Interviewer: What is the target, and where does the antibody sit on it?

Designer: The target is bL17, a protein of the bacterial large ribosomal subunit. The antibody Fv is modelled against a mostly helical site that mixes positively charged side chains with exposed hydrophobic ones. All the structures and binding effects here are computed, not measured.

Interviewer: The target sequence is: MRHKHGYRKLNRTSSHRKALLKNLAIAIINEERIETTLPKAKTLRSYVEKLVTKARVGDFNAHRAIFQYLQDKEATKKLLNEIAPKFVGVNGGYTRVIKTRLRRGDASQMAFIEFVK

The starting antibody is: VH: DVQLQESGPSLVKPSQTLSLTCSVTGDSISNDGWSWIRKFPGNRLEYMGYVALEDDTDYNPSLKSRISITRDTSKNQYYLDLNSVTTEDTATYYCANYNLDYWGQGTLVTVSA VL: DIVLTQSPATLSVTPGNSVSLSCRASQSVADYVHWYQQKSHESPRLLIKYADERESGIPSRFRGRGRGTRFRLSINSVETEDFGMYFCQQHLYMPRTFGGGTKLEIK

The two are predicted to dock like this:
């Protein structure tokens, strides 16, 4: 059963995969809605929702932890001060993934990922 | 035992810049974020903003064009600069940490001609 | 900005009696309300964080409750050292905001 989840890991190095997720997380924090492949959107959903859960605590340790993950001042500030507060009292479900189109060339299933309001 | 102490002028003229220093002892300022709060005559408290890790700042929108909060980790101090003051900026100014659980004693600053 | 309205503005009480102080937020702040005590010529002292979590060293006679827009601080069997100002503060949205305060005074 573990092997089904590992397919995405096998396609990229661990360091490259972490950098890609970080950049995608910064993008969705800044734009609040982005388009990417469906597998990336699902992986990003888990990653971003963990960040929201940490950020909504609102103390200095949360600030430090978010910055350690994102390494981006403006995304950190936006997540902590604008986005995460909207989700206090909500247990999960901070984002949604909406299938869109098949990408030309490789027929990859594309999707939007966005913060729910 | 973390301790905070405000210092600076007690009297500032209108249109000048109010500059205050908070000296922190008992811990490095690198280990927390640091806030300024003021209390007006009549007991109204106003959160002014913070400086945190990597000099990240966030300011009360009502002060955003006039306020600067900075730090100097080598001196274990952080600072408030409030530009273009008026008599309405007369208040007791407090330094505090990010979570607002450590406060300085406060310093009264009067703005008058 | 989130407006916090504290009532009553002044509360007179005989030591030994219990009181309840009210704080109402202009919109939901979940449980992100903190309570401070400030005595004459002192800085604010944190009593309660996150609506109901007593800070270390605060006597058990101080109890907080509330969620959303309505919050209360209860002081069971008021002692002479408890007289002073009490402020609520919301920590969910920037800017952080404080209530106008309740003065607790001897009857």
């Amino acid at each position: 059963m573990r092997h089904k989840h590992g397919y995405r890991k096998l396609n990229r190095t661990s360091s490259h995969r972490k950098a890609l997720l970080k950049n995608l997380a910064i993008a969705i924090i800044n734009e609040e809605r982005i388009e990417t492949t469906l597998p990336k959107a699902k992986t990003l959903r888990s990653y971003v929702e963990k960040l929201v859960t940490k950020a909504r605590v609102g103390d200095f340790n949360a600030h430090r932890a978010i910055f350690q993950y994102l390494q981006d001042k403006e995304a950190t500030k936006k997540l902590l001060n604008e986005i995460a507060p909207k989700f206090v009292g909500v247990n999960g479900g901070y984002t949604r993934v909406i299938k869109t189109r098949l990408r030309r060339g490789d027929a990859s299933q594309m999707a939007f990922i966005e913060f729910v309001k | 035992d973390v301790q905070l102490q405000e210092s600076g002028p007690s009297l500032v003229k209108p249109s000048q810049t109010l500059s205050l220093t908070c000296s922190v002892t008992g811990d490095s300022i690198s280990n927390d974020g640091w806030s300024w709060i003021r209390k007006f005559p009549g007991n109204r408290l106003e959160y002014m903003g913070y400086v945190a890790l990597e000099d990240d700042t966030d300011y009360n929108p009502s002060l955003k064009s006039r306020i600067s909060i900075t730090r100097d980790t080598s001196k274990n101090q952080y600072y408030l600069d409030l530009n273009s003051v008026t008599t309405e900026d007369t208040a007791t100014y407090y330094c505090a940490n990010y979570n607002l659980d450590y406060w300085g004693q406060g310093t009264l600053v009067t703005v008058s001609a | 900005d989130i407006v916090l309205t504290q009532s009553p503005a002044t509360l007179s009480v005989t030591p030994g009696n219990s009181v309840s102080l009210s704080c109402r937020a202009s919109q939901s702040v979940a449980d992100y309300v903190h309570w401070y005590q400030q005595k004459s010529h002192e800085s604010p002292r944190l009593l309660i964080k996150y609506a109901d979590e007593r800070e270390s060293g605060i006597p058990s006679r101080f109890r907080g409750r509330g969620r959303g827009t309505r919050f209360r601080l209860s002081i069971n069997s008021v002692e002479t050292e408890d007289f002073g100002m009490y402020f609520c503060q919301q920590h969910l949205y920037m800017p952080r905001t404080f209530g106008g305060g309740t003065k607790l005074e001897i009857k």

With each chain numbered sequentially, how do they meet?

Designer: The heavy-chain loops cover target Asp59, Phe60, His63, Arg64 and Phe67, and extend to Lys73, Lys77 and Asn81. The light-chain loops mainly meet target Arg56, Val57, Pro85 and Val88. Each mutant is compared with its parent, the best design so far.

Interviewer: What happens with heavy-chain aspartate 56 to glutamine, together with light-chain tyrosine 32 to tryptophan?

Designer: Predicted affinity decreases, so the parent stays. Heavy-chain Asp56, in CDR-H2, hydrogen-bonds to target His63 and forms a salt bridge with Lys77. Light-chain Tyr32, in CDR-L1, bonds to the backbone of target Arg56. Glutamine removes the charge, and tryptophan is a larger ring without the hydroxyl. Either could matter, but the mutant cannot be placed reliably.

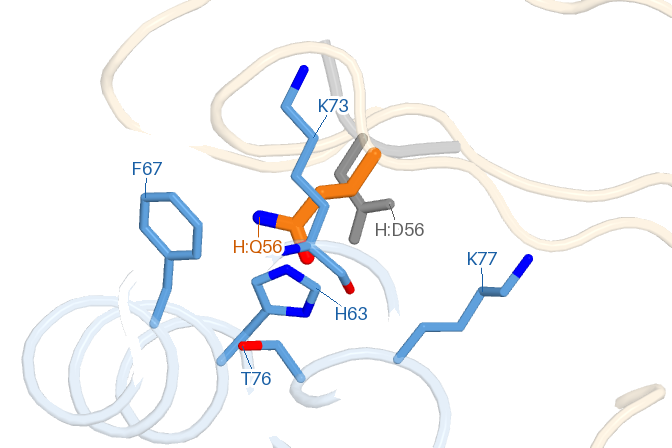
Heavy-chain aspartate 56 to glutamine, with the old side chain gray, the new one orange, and target residues including His63 and Lys77 blue. Here and below, any dashes link polar atoms that lie close in one sampled model; a bond that most other predictions lack is treated as absent in the text.

Interviewer: And heavy-chain tyrosine 50 to proline with heavy-chain leucine 53 to methionine?

Designer: That pair is expected to hurt. In the parent's CDR-H2, Tyr50 touches target His63 and hydrogen-bonds to Asn81, while Leu53 lies against target Arg64 and Phe67. Proline cannot supply that side-chain bond, and methionine is more flexible than leucine, but the new contacts are too uncertain to blame either.

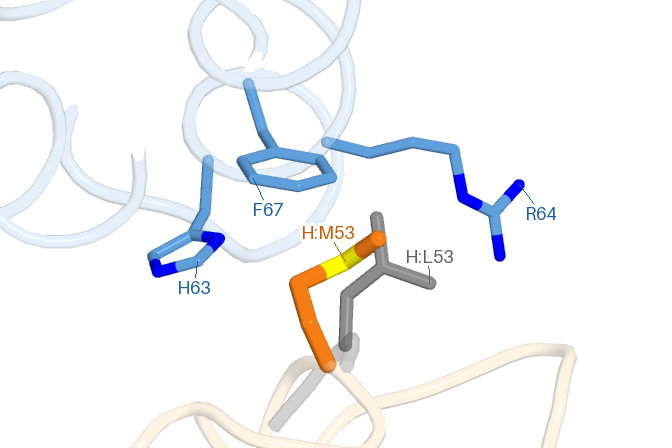
Heavy-chain leucine 53 to methionine, beside target His63, Arg64 and Phe67.

Interviewer: What about heavy-chain aspartate 56 to glutamate?

Designer: Predicted affinity increases greatly, and this becomes the parent. Glu56 keeps the hydrogen bond to target His63 and rests against Lys73 and Lys77, although the salt bridge no longer appears. The extra methylene probably lets it lie along both lysines while keeping a negative charge in a positive neighborhood.

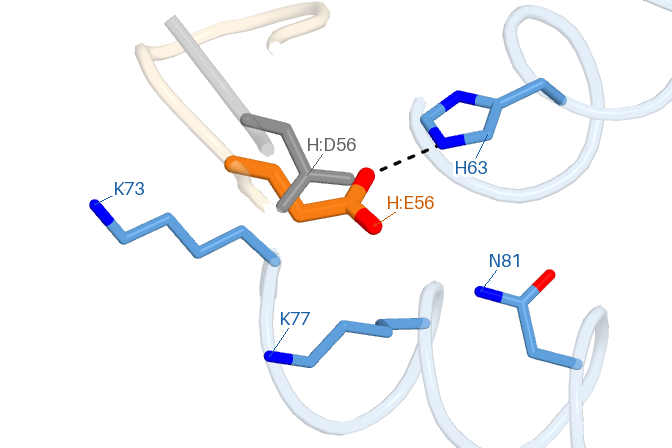
Heavy-chain aspartate 56 to glutamate, among target His63, Lys73, Lys77 and Asn81.

Interviewer: How does heavy-chain asparagine 99 to aspartate fare?

Designer: The predicted effect is strongly negative. Asn99, in CDR-H3, touches target Asp59 and hydrogen-bonds to the backbone of Phe60. No dependable arrangement emerges for the mutant, but aspartate lacks the amide's hydrogen-bond donor and would put one negative charge beside another.

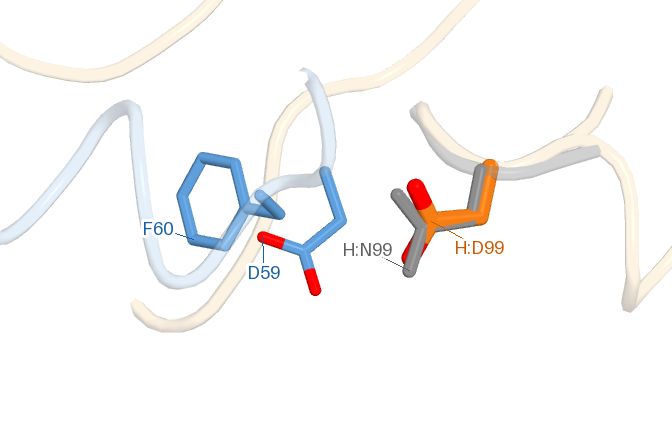
Heavy-chain aspartate replacing asparagine 99, overlaid on the parent's pose near target Asp59 and Phe60.

Interviewer: And heavy-chain aspartate 32 to asparagine?

Designer: Predicted binding is essentially unchanged, and Asp32 stays. This CDR-H1 residue leans on target Phe60 in either form. The two side chains are similar in shape, so the contact seems not to need the charge.

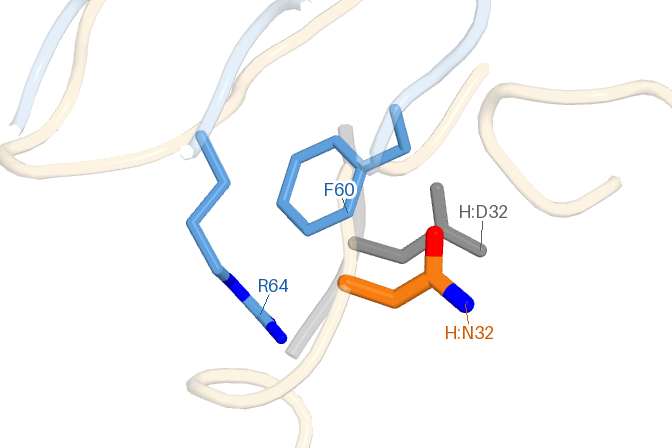
Heavy-chain aspartate 32 to asparagine, with target Phe60 and Arg64.

Interviewer: What does heavy-chain tyrosine 98 to leucine do?

Designer: It sharply reduces predicted binding. Tyr98, in CDR-H3, spans target Asp59, Phe60 and His63, whereas leucine reaches only the latter two. Heavy-chain Tyr50 and Leu53 gain contact with target His63, but heavy-chain Asn31 and Asn99 lose their hydrogen bonds, and light-chain Tyr32 stops packing against target Arg56. The broad ring may hold the surrounding loops in position.

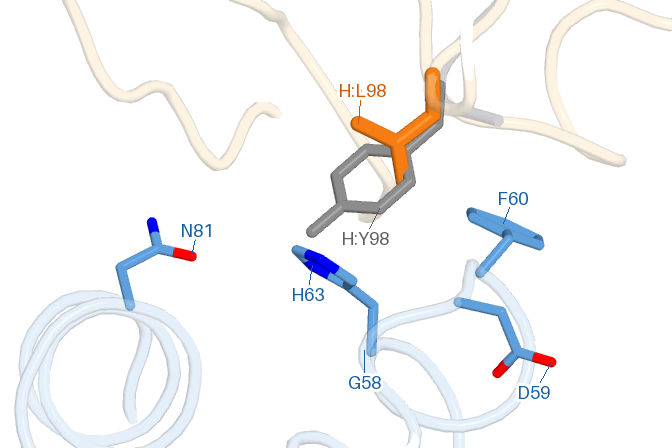
Heavy-chain tyrosine 98 to leucine, facing target Asp59, Phe60 and His63.

Interviewer: Take heavy-chain tyrosine 50 to glutamate with heavy-chain tyrosine 98 to proline.

Designer: Predicted affinity decreases steeply. The antibody sits differently, with Glu50 hydrogen-bonding to target Asn61 where tyrosine bonds to Asn81. Pro98 only grazes target Asp59, giving up Phe60 and His63. Losing both rings plausibly undoes the original fit, though their contributions cannot be separated.

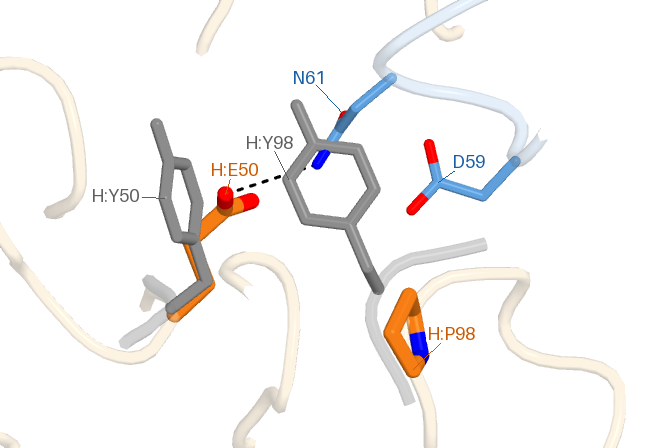
Heavy-chain tyrosine 98 to proline and tyrosine 50 to glutamate, near target Asp59 and Asn61, with the parent overlaid on the new pose.

Interviewer: What of heavy-chain aspartate 32 to glycine plus heavy-chain leucine 53 to threonine?

Designer: Together they are expected to hurt badly. In the parent both touch target Phe60, and Leu53 also meets target Arg64 and Phe67. Glycine has no side chain, and threonine is shorter and more polar than leucine, so the aromatic patch may lose cover. The mutant's placement is too doubtful to confirm that.

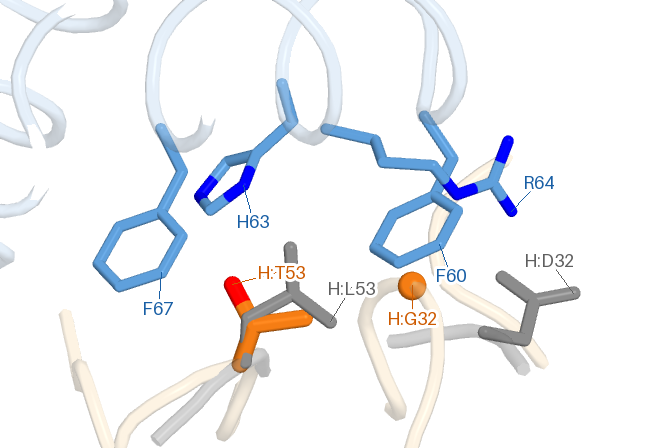
Heavy-chain leucine 53 to threonine and aspartate 32 to glycine, overlaid on the parent's pose by target Phe60, Arg64 and Phe67.

Interviewer: And heavy-chain glutamate 54 to glycine with light-chain aspartate 31 to asparagine?

Designer: Predicted binding is improved, and both changes carry forward. Glu54, in CDR-H2, lies against target Phe67 and makes a backbone hydrogen bond to Lys73, while glycine hardly reaches either. Light-chain position 31, in CDR-L1, has no consistent contact before or after. The contacts don't explain the gain, and neither change can take sole credit.

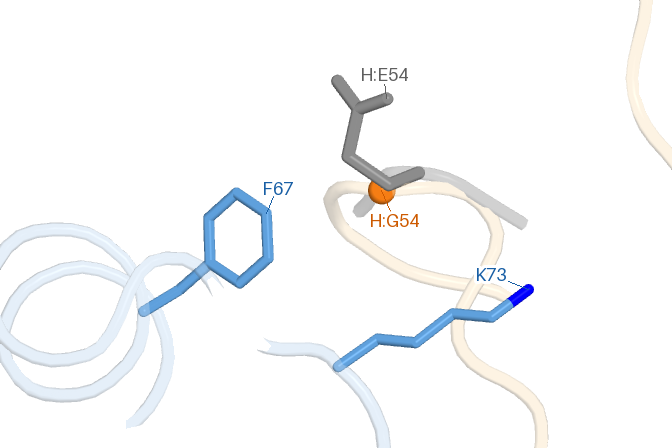
Heavy-chain glutamate 54 to glycine, next to target Phe67 and Lys73.

Interviewer: How about heavy-chain asparagine 99 to leucine?

Designer: There is a large decrease in predicted affinity. Leucine touches target Asp59 but loses the bond to the Phe60 backbone. Heavy-chain Asp32 also leaves target Phe60, and the bond to the target's Val57 backbone passes from light-chain Tyr50 to light-chain Tyr32. Taken with the aspartate result, this suggests that the neutral amide matters more than size alone.

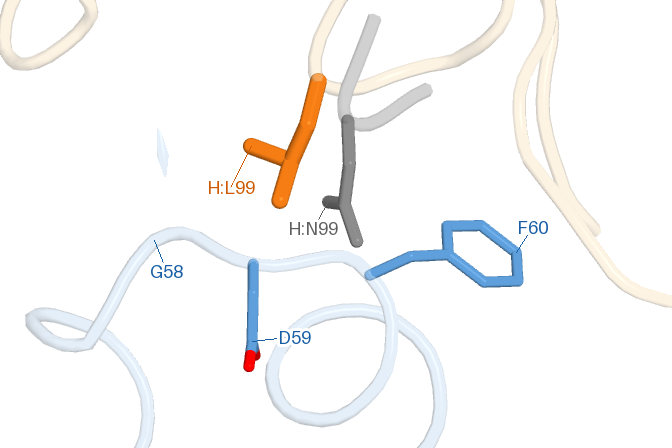
Heavy-chain asparagine 99 to leucine, alongside target Gly58, Asp59 and Phe60.

Interviewer: What follows from heavy-chain glycine 33 to tryptophan?

Designer: Predicted binding is greatly reduced. Gly33, in CDR-H1, just brushes target Phe60. There may be no room for a double ring there, though the mutant yields no trustworthy structure to show a clash.

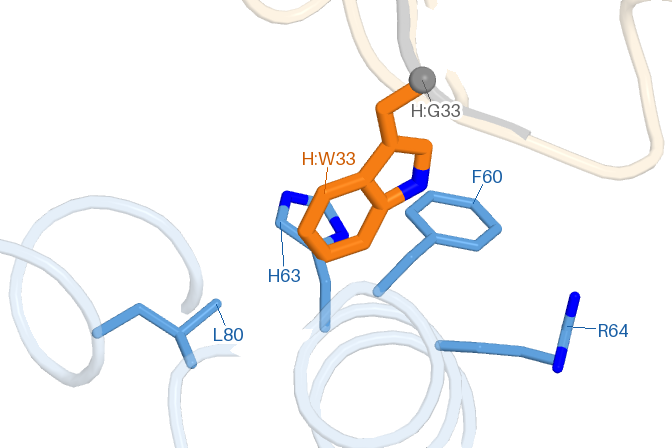
Heavy-chain glycine 33 to tryptophan, overlaid on the parent's pose among target Phe60, His63, Arg64 and Leu80.

Interviewer: And heavy-chain aspartate 58 to tyrosine?

Designer: The predicted effect is positive, so Tyr58 joins the parent. Aspartate at this CDR-H2 position contacts target Lys77 and hydrogen-bonds to Asn81, yet tyrosine only skims them. The contacts leave the gain unexplained. One possibility is that partly burying the carboxylate costs more than its bond returns.

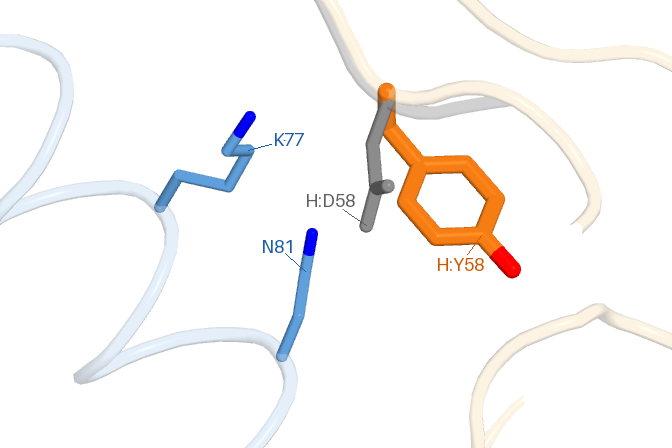
Heavy-chain aspartate 58 to tyrosine, near target Lys77 and Asn81.

Interviewer: Consider heavy-chain glycine 54 to tryptophan with light-chain tyrosine 93 to leucine.

Designer: Predicted affinity decreases markedly. Unlike glycine, Trp54 settles against target Phe67 and Lys73, restoring the backbone bond to the lysine, but heavy-chain Leu53 loses its contact with that phenylalanine. Light-chain position 93, in CDR-L3, touches target Pro85 either way. Tryptophan may displace a more useful contact, or the light-chain ring may be missed.

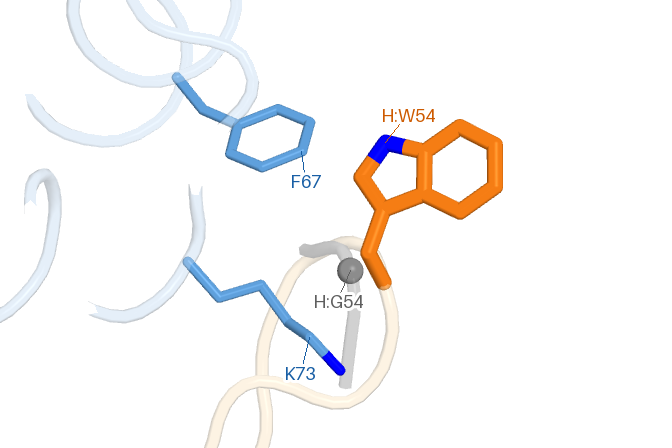
Heavy-chain glycine 54 to tryptophan, with target Phe67 and Lys73.

Interviewer: What about light-chain tyrosine 50 to aspartate?

Designer: The predicted effect is about neutral, and the parent keeps tyrosine. This CDR-L2 residue hydrogen-bonds to the backbone of target Val57, while the shorter aspartate makes no lasting contact. That bond appears to contribute little overall.

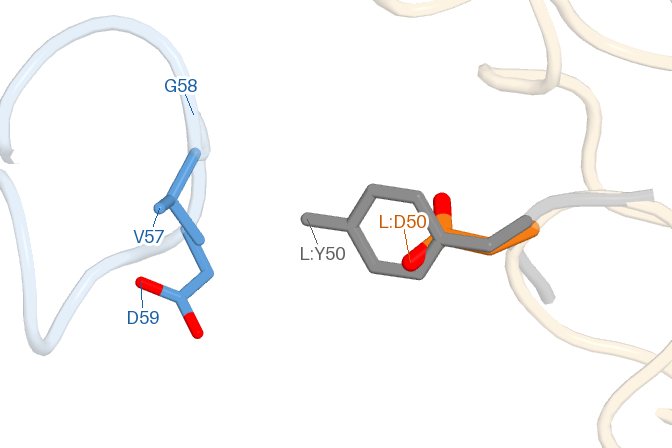
Light-chain tyrosine 50 to aspartate, beside target Val57, Gly58 and Asp59.

Interviewer: And heavy-chain asparagine 31 to isoleucine with light-chain leucine 92 to phenylalanine?

Designer: They are expected to hurt considerably. Ile31, in CDR-H1, retains the backbone bond to target Arg64, and Phe92, in CDR-L3, still meets target Pro85 and Val88. However, light-chain Tyr32 loses contact with that valine. The larger ring might crowd it out, but the heavy-chain change from polar to hydrophobic could also be responsible.

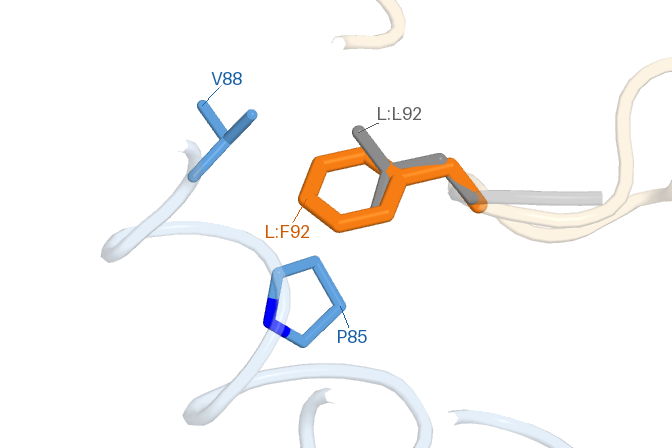
Light-chain leucine 92 to phenylalanine, by target Pro85 and Val88.

Interviewer: What does heavy-chain asparagine 99 to aspartate do in the current parent?

Designer: Predicted binding is again much reduced. Asn99 still touches target Asp59 and bonds to the Phe60 backbone, and the mutant again has no reliable placement. The intervening changes apparently do nothing to accommodate a carboxylate there.

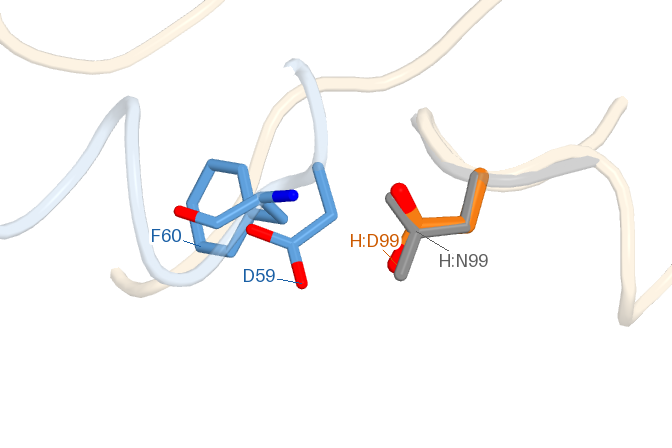
Heavy-chain asparagine 99 to aspartate, overlaid on the current parent's pose near target Asp59 and Phe60.

Interviewer: How about heavy-chain glutamate 56 to asparagine with heavy-chain tyrosine 98 to arginine?

Designer: The predicted effect is heavily negative. Asparagine gives up Glu56's reach and charge near target His63, Lys73 and Lys77. Arginine puts a flexible cation where a ring covers target Asp59, Phe60 and His63. Both positions are sensitive when changed alone, so either could contribute, and the mutant's contacts remain uncertain.

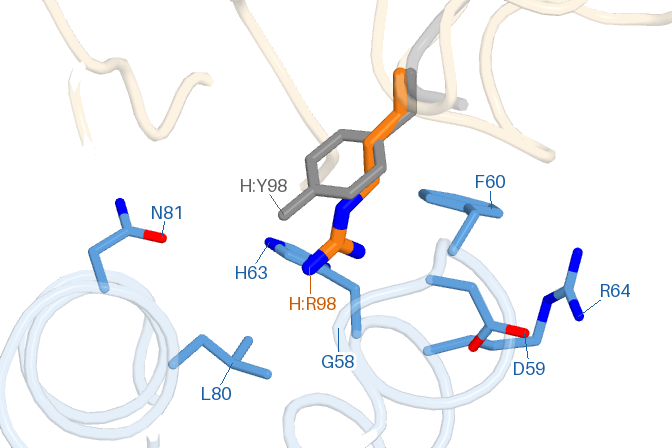
Heavy-chain tyrosine 98 to arginine, amid target residues including Asp59, Phe60, His63 and Arg64.

Interviewer: And heavy-chain glycine 33 to alanine with light-chain tyrosine 93 to phenylalanine?

Designer: Predicted affinity stays about level, so neither is kept. Alanine makes fuller contact with target Phe60, and phenylalanine preserves the contact with target Pro85, while heavy-chain Asn31 loses its backbone bond to target Arg64. An added methyl and a missing hydroxyl seem tolerable together, though opposing effects could cancel.

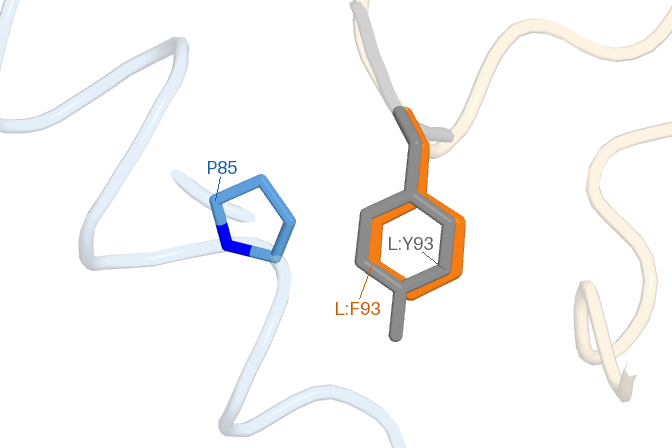
Light-chain tyrosine 93 to phenylalanine, next to target Pro85.

Interviewer: Which design comes out best overall?

Designer: It carries heavy-chain glutamate 54 to glycine, aspartate 56 to glutamate and aspartate 58 to tyrosine, plus light-chain aspartate 31 to asparagine. Its predicted binding is greatly improved over the start, and its interface is modelled with confidence.

Its sequence is: VH: DVQLQESGPSLVKPSQTLSLTCSVTGDSISNDGWSWIRKFPGNRLEYMGYVALGDETYYNPSLKSRISITRDTSKNQYYLDLNSVTTEDTATYYCANYNLDYWGQGTLVTVSA VL: DIVLTQSPATLSVTPGNSVSLSCRASQSVANYVHWYQQKSHESPRLLIKYADERESGIPSRFRGRGRGTRFRLSINSVETEDFGMYFCQQHLYMPRTFGGGTKLEIK

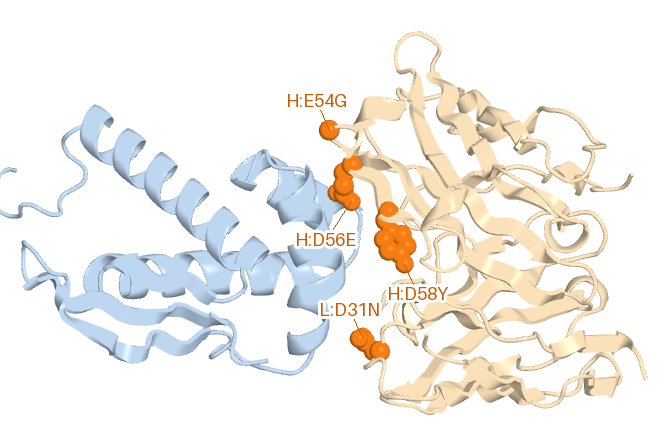
The whole final complex, with the target pale blue, the antibody pale orange, and side chains that differ from the start as orange spheres.

Interviewer: So what does this target want from a binder?

Designer: The predictions favor a heavy-chain core around target Phe60 and His63. That means an aromatic Tyr98 across both, a neutral Asn99 bonding to the target backbone, and Glu56 reaching the histidine and the nearby lysines. Hydrophobic heavy-chain Leu53 looks worth keeping against target Phe67, as do light-chain Tyr32, Leu92 and a ring at 93 around target Pro85 and Val88, although that evidence comes from paired changes.

They also favor tyrosine over aspartate at heavy-chain 58, glycine at heavy-chain 54 alongside light-chain Asn31, and a small residue at heavy-chain 33. They argue against a carboxylate facing target Asp59, losing the ring of heavy-chain Tyr98, and adding bulk that may displace a neighbor's contact.